The target is the protein with UniProt accession Q10081.

Target sequence: MSNLEFVYKYFNSLDVKELYDIYLLRTNVFVVEQKCAYPEVDEIDLKCGHLMLRNANGKLVAYARLIPEQQQTVRIGRVVVDPDERKNGYGRKLMLQALETSKQEFSSSKTFVLSSQEYAQPLYRSVGFKKCSDAYLEDGIPHVEMRLEL

Starting antibody Fv, with heavy (HC) and light (LC) chains each numbered sequentially: VH: QVQLVQSGAEVKKPGSSVKVSCKASGYTFTDYYMHWVRQAPGQGLEWIGAIDPSDSYTDYNQKFKGRATITADKSTSTAYMELSSLRSEDTAVYYCAREWEDTYMVPFDYWGQGTLVTVSS VL: QIQLTQSPSSLSASVGDRVTITCSASQSISYMYWYQQKPGKAPKAWIYDASSLESGVPSRFSGSGSGTDYTLTISSLQPEDFATYYCQQYSSYPLTFGGGTKVEIK

Every structure and binding effect described here is computed, not measured.

## Mutant 1: HC Y57E, V106D

With HC Y57E in CDR-H2 and HC V106D in CDR-H3, predicted binding is greatly reduced. In the starting design, HC Y57 lies against target R125 and hydrogen-bonds to target K131, while HC V106 grazes target K87. Acids might seem to suit these basic neighbors, but the mutant yields no reliable pose, and neither mutation can be singled out. The start remains the running best.

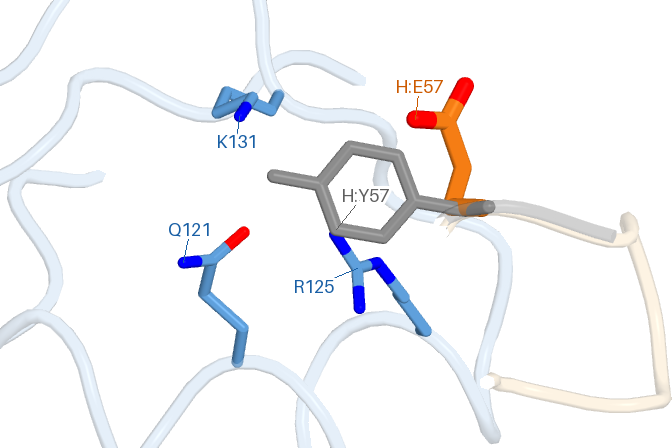
HC Y57E, with the old side chain in gray, the new one in orange, and target Q121, R125 and K131 in blue. Each close-up shows one of several predicted models, with close polar atoms joined by dashes; the description keeps to bonds found in a majority of the models.

## Mutant 2: HC Y33K

The single CDR-H1 mutation HC Y33K is strongly disfavored by the calculation and is dropped. The tyrosine ring rests on target P122 and R125. Lysine probably fails because it removes that flat surface and brings positive charge near the arginine, though the mutant's pose is too uncertain to confirm this.

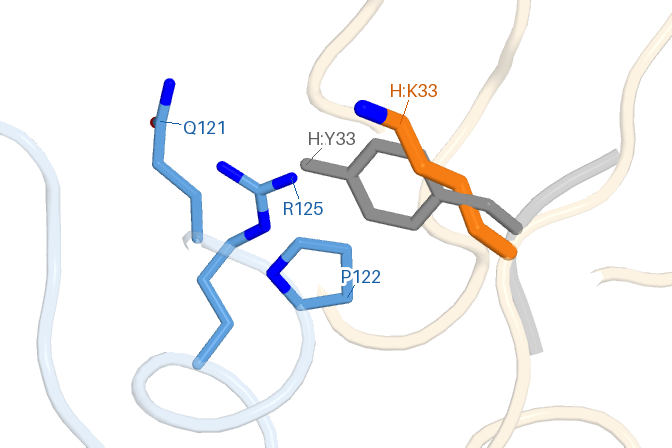
HC Y33K with target Q121, P122 and R125.

## Mutant 3: HC P107Y; LC D49G

Pairing HC P107Y in CDR-H3 with LC D49G in CDR-L2 slightly improves predicted binding. The new tyrosine leans on target K87 and hydrogen-bonds to it, where proline has no lasting contact. Glycine gives up a salt bridge to target R86 but also removes an acid close to target E33, which may offset the loss. Both mutations enter the running best.

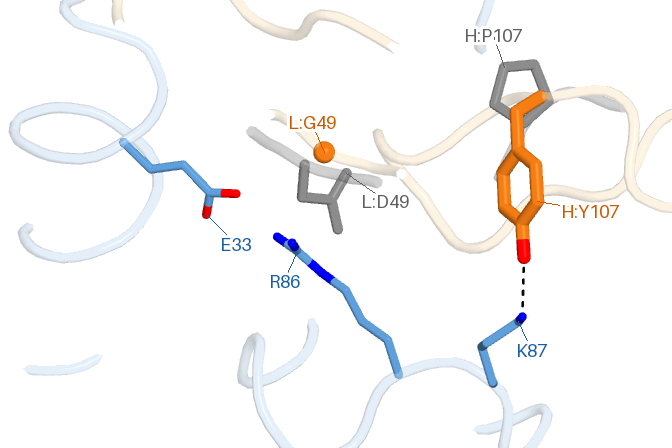
LC D49G and HC P107Y with target E33, R86 and K87.

## Mutant 4: HC Y104I; LC Y90L

A mutant carrying HC Y104I in CDR-H3 and LC Y90L in CDR-L3 is predicted to bind worse. HC Y104 contacts target F30, Q117 and Y119 and hydrogen-bonds to the target V79 backbone; isoleucine, which has no hydroxyl, meets only target R86. LC L90 scarcely reaches target Y119, which the tyrosine lies against. Either lost ring could be responsible, and both tyrosines stay.

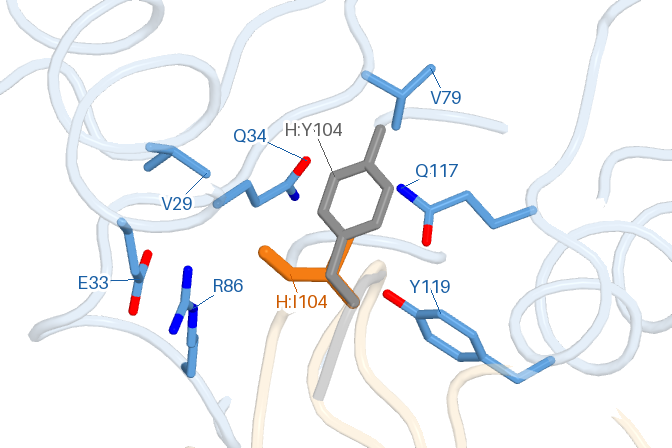
HC Y104I with target V29, E33, Q34, V79, R86, Q117 and Y119.

## Mutant 5: HC D102E; LC S91K

Predicted binding is weaker with HC D102E in CDR-H3 and LC S91K in CDR-L3, so neither is kept. HC D102 hydrogen-bonds to the target backbone at K87 and G91, and LC S91 just brushes target Y119. A longer acid or a bulky cation might disturb this arrangement, but the mutant cannot be placed reliably enough to tell.

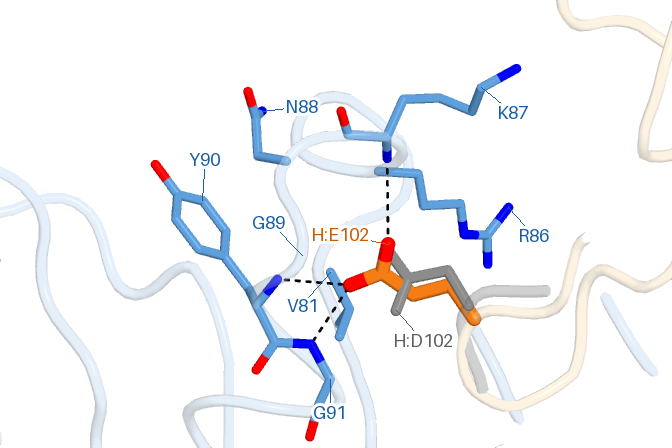
HC D102E with target V81 and the stretch from R86 to G91.

## Mutant 6: HC A50E, S54Y, Y107P

HC A50E and S54Y in CDR-H2, together with the reversion HC Y107P, leave predicted binding essentially unchanged. The pose shifts and charges trade partners: target R125 pairs with HC E50 and E99 instead of HC D52 and D55, while HC D52 and D59 bridge to target K130 and K131. HC Y54 hardly meets the target, and HC P107 lets go of target K87. Gains and losses appear to cancel, and the running best stands.

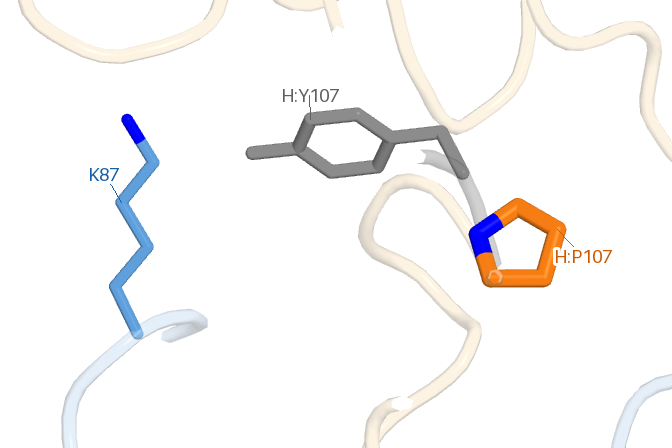
HC Y107P with target K87.

## Mutant 7: HC Y104W, Y107P

With HC Y104W and Y107P, the design is expected to be a stronger binder. Tryptophan gives up the tyrosine's backbone hydrogen bond and settles among target V79, Y119, A120, L123 and Y124. Covering this largely hydrophobic patch plausibly drives the gain, although the mutations are not separated. HC P107 again releases target K87, which HC V106 now contacts. Both mutations are carried forward.

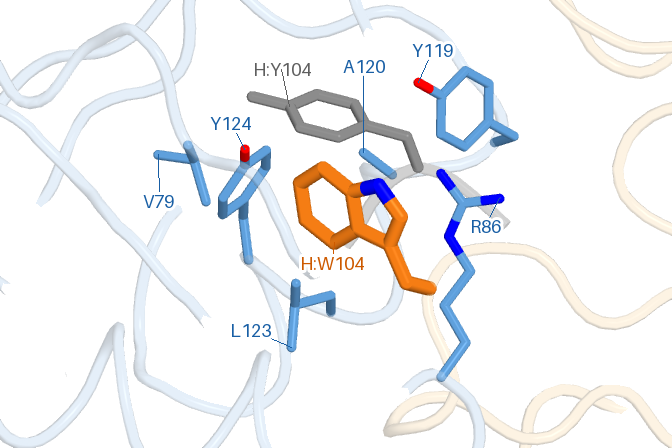
HC Y104W, with the old binder laid onto the new pose, among target V79, R86, Y119, A120, L123 and Y124.

## Mutant 8: HC A50E, W104Y

Combining HC A50E with the reversion HC W104Y reduces predicted binding. The tyrosine lies against target R86 instead of the hydrophobic patch, and HC E50 only skims target R125. The pose shifts as well, costing HC D52 and D55 their salt bridges to that arginine while HC E99 gains one. Vacating the patch is a likely cause, and neither mutation is adopted.

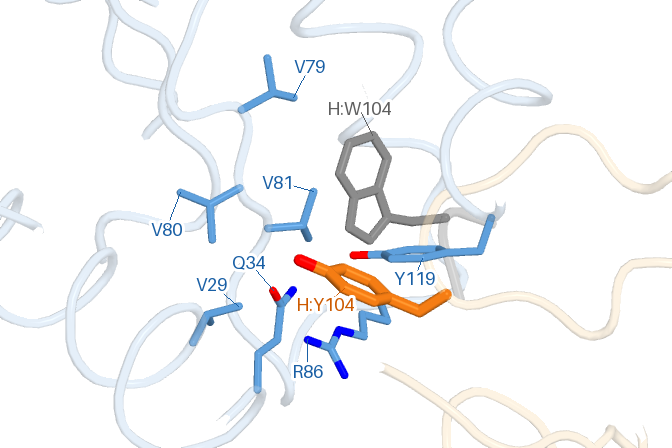
HC W104Y with target V29, Q34, V79, V80, V81, R86 and Y119.

## Mutant 9: HC D59Y, W104L

Predicted binding stays about level with HC D59Y in CDR-H2 and HC W104L. HC Y59 exchanges a salt bridge with target K131 for glancing contacts. Leucine still reaches target A120 and L123, and HC D102 gains contact with target G91 and L123, suggesting that a smaller hydrophobic residue can serve at the patch. The running best is retained.

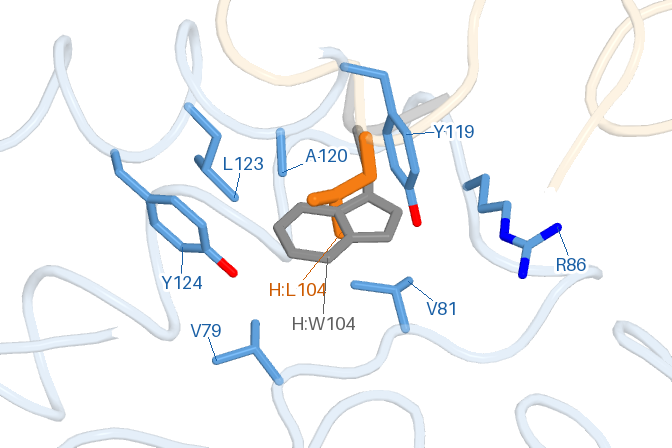
HC W104L with target V79, V81, R86, Y119, A120, L123 and Y124.

## Mutant 10: HC A50E, T103E, W104Y

The combination of HC A50E, T103E and W104Y is favored by the calculation and becomes the running best. It differs from mutant 8 only by HC T103E in CDR-H3, so that mutation makes the difference in this background. Whereas threonine touches target K87, glutamate lies along target Y119, A120 and L123, presumably using its methylene groups to take over the patch. HC Y104 sits against target V81 and R86 and hydrogen-bonds to the V81 backbone, while HC E50 forms a salt bridge with target R125.

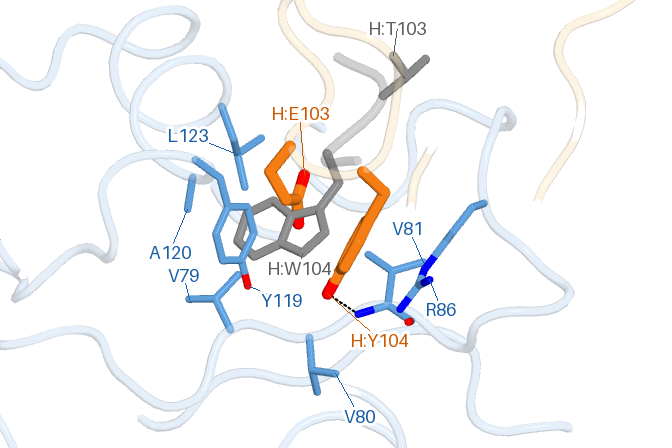
HC W104Y and T103E with target V79, V80, V81, R86, Y119, A120 and L123.

## Mutant 11: HC Y33W, E101Y; LC S91T

HC Y33W, HC E101Y in CDR-H3 and LC S91T together make little difference to predicted binding. HC W33 adds contact with target P122 but loses a hydrogen bond to target R125. HC Y101 trades a salt bridge with target R92 for packing across target R92, P122, L123 and S126, and LC T91 reaches target I141 and P142. HC Y104, however, loses its hold on target V81, perhaps offsetting these additions. The set is not adopted.

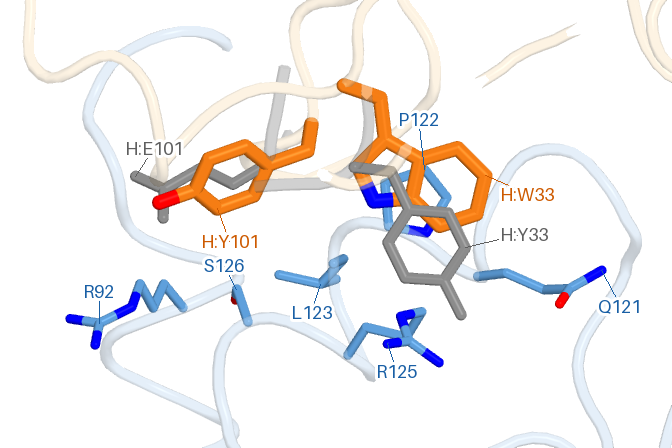
HC E101Y and Y33W with target R92, Q121, P122, L123, R125 and S126.

## Mutant 12: HC D102E; LC S91T

The mutant with HC D102E and LC S91T is predicted to bind about as well as the running best, which stays in place. HC D102 has no persistent contact in this background, and glutamate only grazes the target, so little seems to be at stake there. LC T91 firms up a marginal contact with target P142, while HC Y104 loses its packing against target V81.

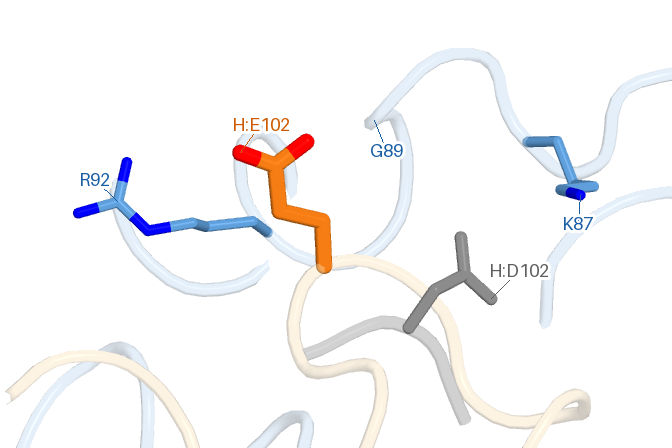
HC D102E with target K87, G89 and R92.

## Mutant 13: HC E50A, D102E, E103P

Predicted binding is much weaker with HC E50A, D102E and E103P, and all are discarded. Alanine removes the salt bridge to target R125. Proline still meets target Y119 and L123 but loses A120, and neighboring HC Y104 comes away from target V81, possibly because proline constrains the loop. HC E102 makes only faint contacts and is tolerated in mutant 12, which points toward the other two mutations.

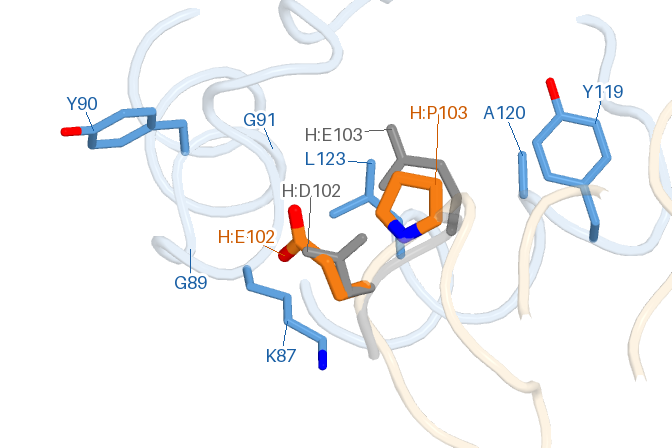
HC E103P and D102E with target K87, G89, Y90, G91, Y119, A120 and L123.

## Mutant 14: HC S54Q; LC Y48W, Y93R

The calculation is roughly indifferent to HC S54Q combined with framework LC Y48W and CDR-L3 LC Y93R. Glutamine loses the serine's hydrogen bond to target K130, while the larger tryptophan spans target R86 as well as K87. Arginine replaces the tyrosine's contacts with target E118 and R125 by a salt bridge and a backbone hydrogen bond to E118. With HC Y104 also leaving target V81, the exchanges seem to balance, and none is kept.

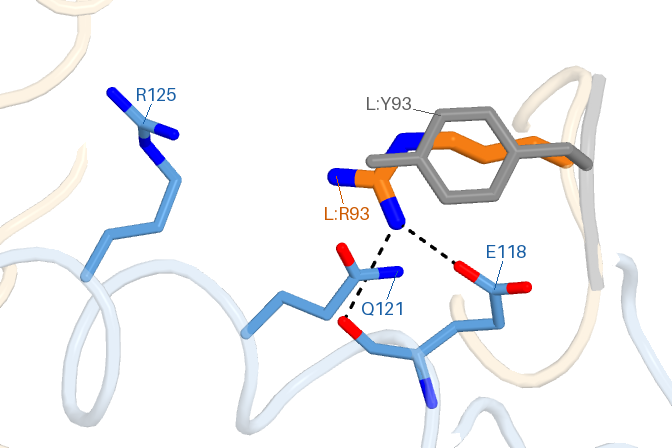
LC Y93R with target E118, Q121 and R125.

## Mutant 15: HC Y33W, E101Y

HC Y33W and E101Y alone are slightly favored by the calculation and join the running best. As in mutant 11, polar bonds give way to broader ring contacts: HC W33 covers target P122 and R125, and HC Y101 covers target R92, P122, L123 and S126. This time HC Y104 holds on to target V81. The comparison suggests that LC S91T carries a small cost in this setting.

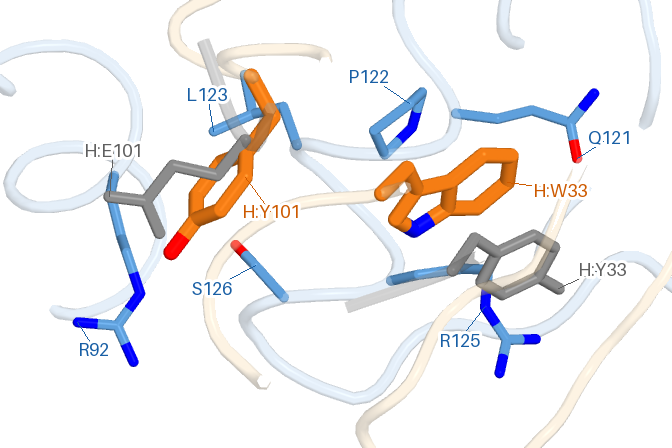
HC E101Y and Y33W beside target R92, Q121, P122, L123, R125 and S126.

## Mutant 16: HC E99Y; LC Y90V, Y93K

Introducing HC E99Y in CDR-H3 with LC Y90V and Y93K is expected to give a weaker binder. HC Y99 turns marginal contacts into packing with target P122 and a hydrogen bond to the target Y119 backbone. But LC V90 loses target E118 and a backbone hydrogen bond with Y119, and LC K93 hardly reaches E118 despite their opposite charges. HC Y101 also leaves target R92, P122 and S126. These losses probably outweigh the gain, and the mutant is set aside.

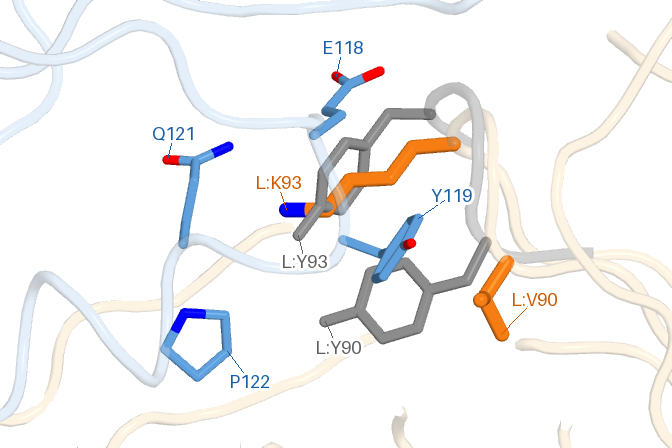
LC Y90V and Y93K with target E118, Y119, Q121 and P122.

## Mutant 17: HC D102E, M105D

With HC D102E and M105D in CDR-H3, predicted binding is nearly unchanged. HC E102 bonds to the target backbone at R92 instead of K87. HC D105 gives up methionine's contact with target K87 and forms a salt bridge with target R86, but it also sits near target E33, so repulsion may cancel the benefit. Neither mutation is carried forward.

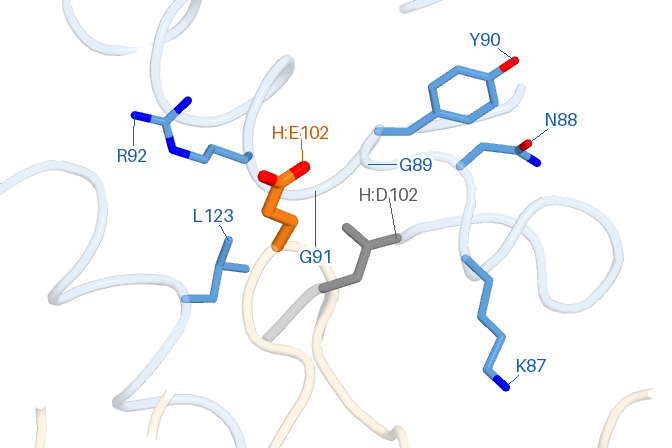
HC D102E with target K87 through R92 and L123.

## Mutant 18: HC W100G, E103L

Predicted binding is stronger with HC W100G and E103L, both in CDR-H3. In the running best, HC E103 has come to contact only target V81; leucine returns to target Y119, A120 and L123, where a nonpolar side chain should be easier to bury than a charge. Glycine gives up the tryptophan's contact with target G89 and may let the loop relax. Target R125 also switches from HC D52 and D55 to HC E50 and E99. Both mutations are kept, their separate shares unknown.

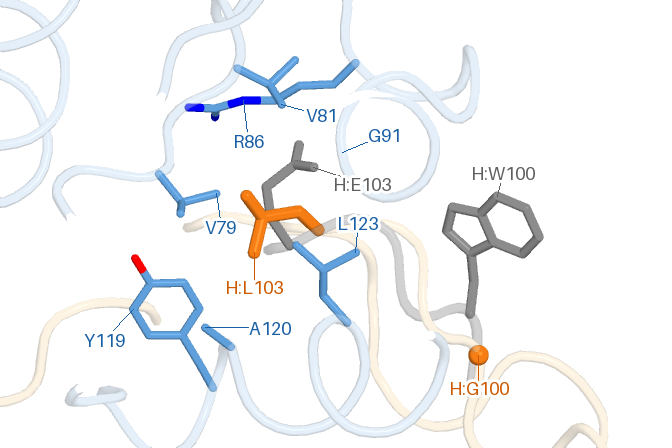
HC E103L and W100G with target V79, V81, R86, G91, Y119, A120 and L123.

## Mutant 19: HC Y57S, L103F; LC S30T

The mutant bearing HC Y57S, HC L103F and CDR-L1 LC S30T is predicted to bind better and becomes the running best. Phenylalanine retains target A120 and L123 and, in place of Y119, reaches target V79, V81 and G91. LC T30 keeps the serine's hydrogen bond to target Q117 and adds packing against target Q34 and Q117. HC Y57 has no stable contact by this stage, so serine probably sacrifices little. Fuller coverage of the hydrophobic patch is a plausible explanation, though no mutant isolates it.

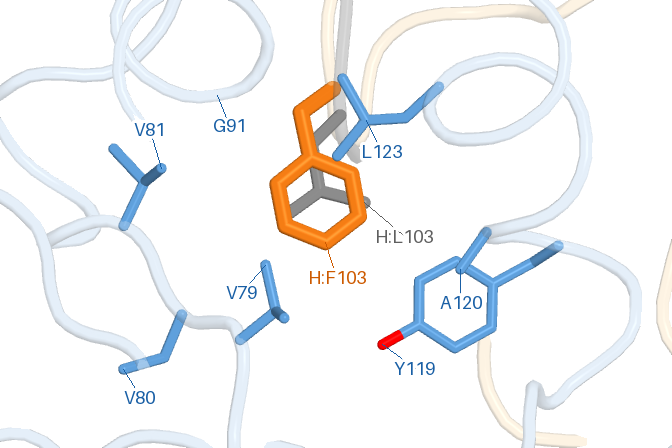
HC L103F with target V79, V80, V81, G91, Y119, A120 and L123.

## The resulting design

Mutant 19 is the best design overall, with a confidently modelled interface and far stronger predicted binding than the start. It carries HC Y33W, A50E, Y57S, W100G, E101Y and T103F, plus LC S30T and D49G.

Final sequence: VH: QVQLVQSGAEVKKPGSSVKVSCKASGYTFTDYWMHWVRQAPGQGLEWIGEIDPSDSSTDYNQKFKGRATITADKSTSTAYMELSSLRSEDTAVYYCAREGYDFYMVPFDYWGQGTLVTVSS VL: QIQLTQSPSSLSASVGDRVTITCSASQSITYMYWYQQKPGKAPKAWIYGASSLESGVPSRFSGSGSGTDYTLTISSLQPEDFATYYCQQYSSYPLTFGGGTKVEIK

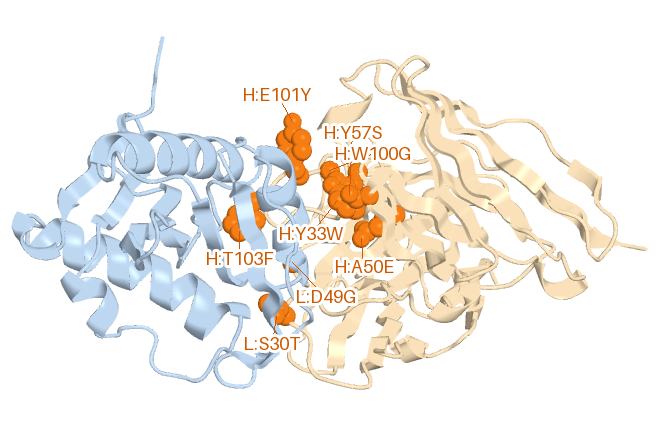
The whole final complex, with the target in pale blue, the binder in pale orange and side chains that differ from the start as orange spheres.

## What this target wants

The predictions favor a CDR-H3 side chain that covers the hydrophobic patch around target V79, A120 and L123. Tryptophan or leucine can do this from HC 104, but the best design uses HC F103, leaving HC Y104 to lie against target V81 and R86 and bond to the V81 backbone.

Along the target helix from E118 to S126, they favor aromatic residues at HC 33, HC 101, LC 90 and LC 93, with acids at HC 50 and 99 for target R125. Acids at HC 52 and 55 pair with nearby target K130. LC T30 and Y31 combine packing with hydrogen bonds around target E33, Q34 and Q117, while HC M105 and LC Y48 offer nonpolar surface to target K87.

The predictions argue most directly against lysine at HC 33. Proline at HC 103, aliphatic residues at LC 90, and acids at HC 57 and 106 also merit caution, although each appears only alongside other mutations. An acid facing target R86 brings no evident benefit, probably because target E33 is close by. New salt bridges often accompany unchanged predicted binding, so a mutation is best judged by whether the patch stays covered and the neighboring contacts survive.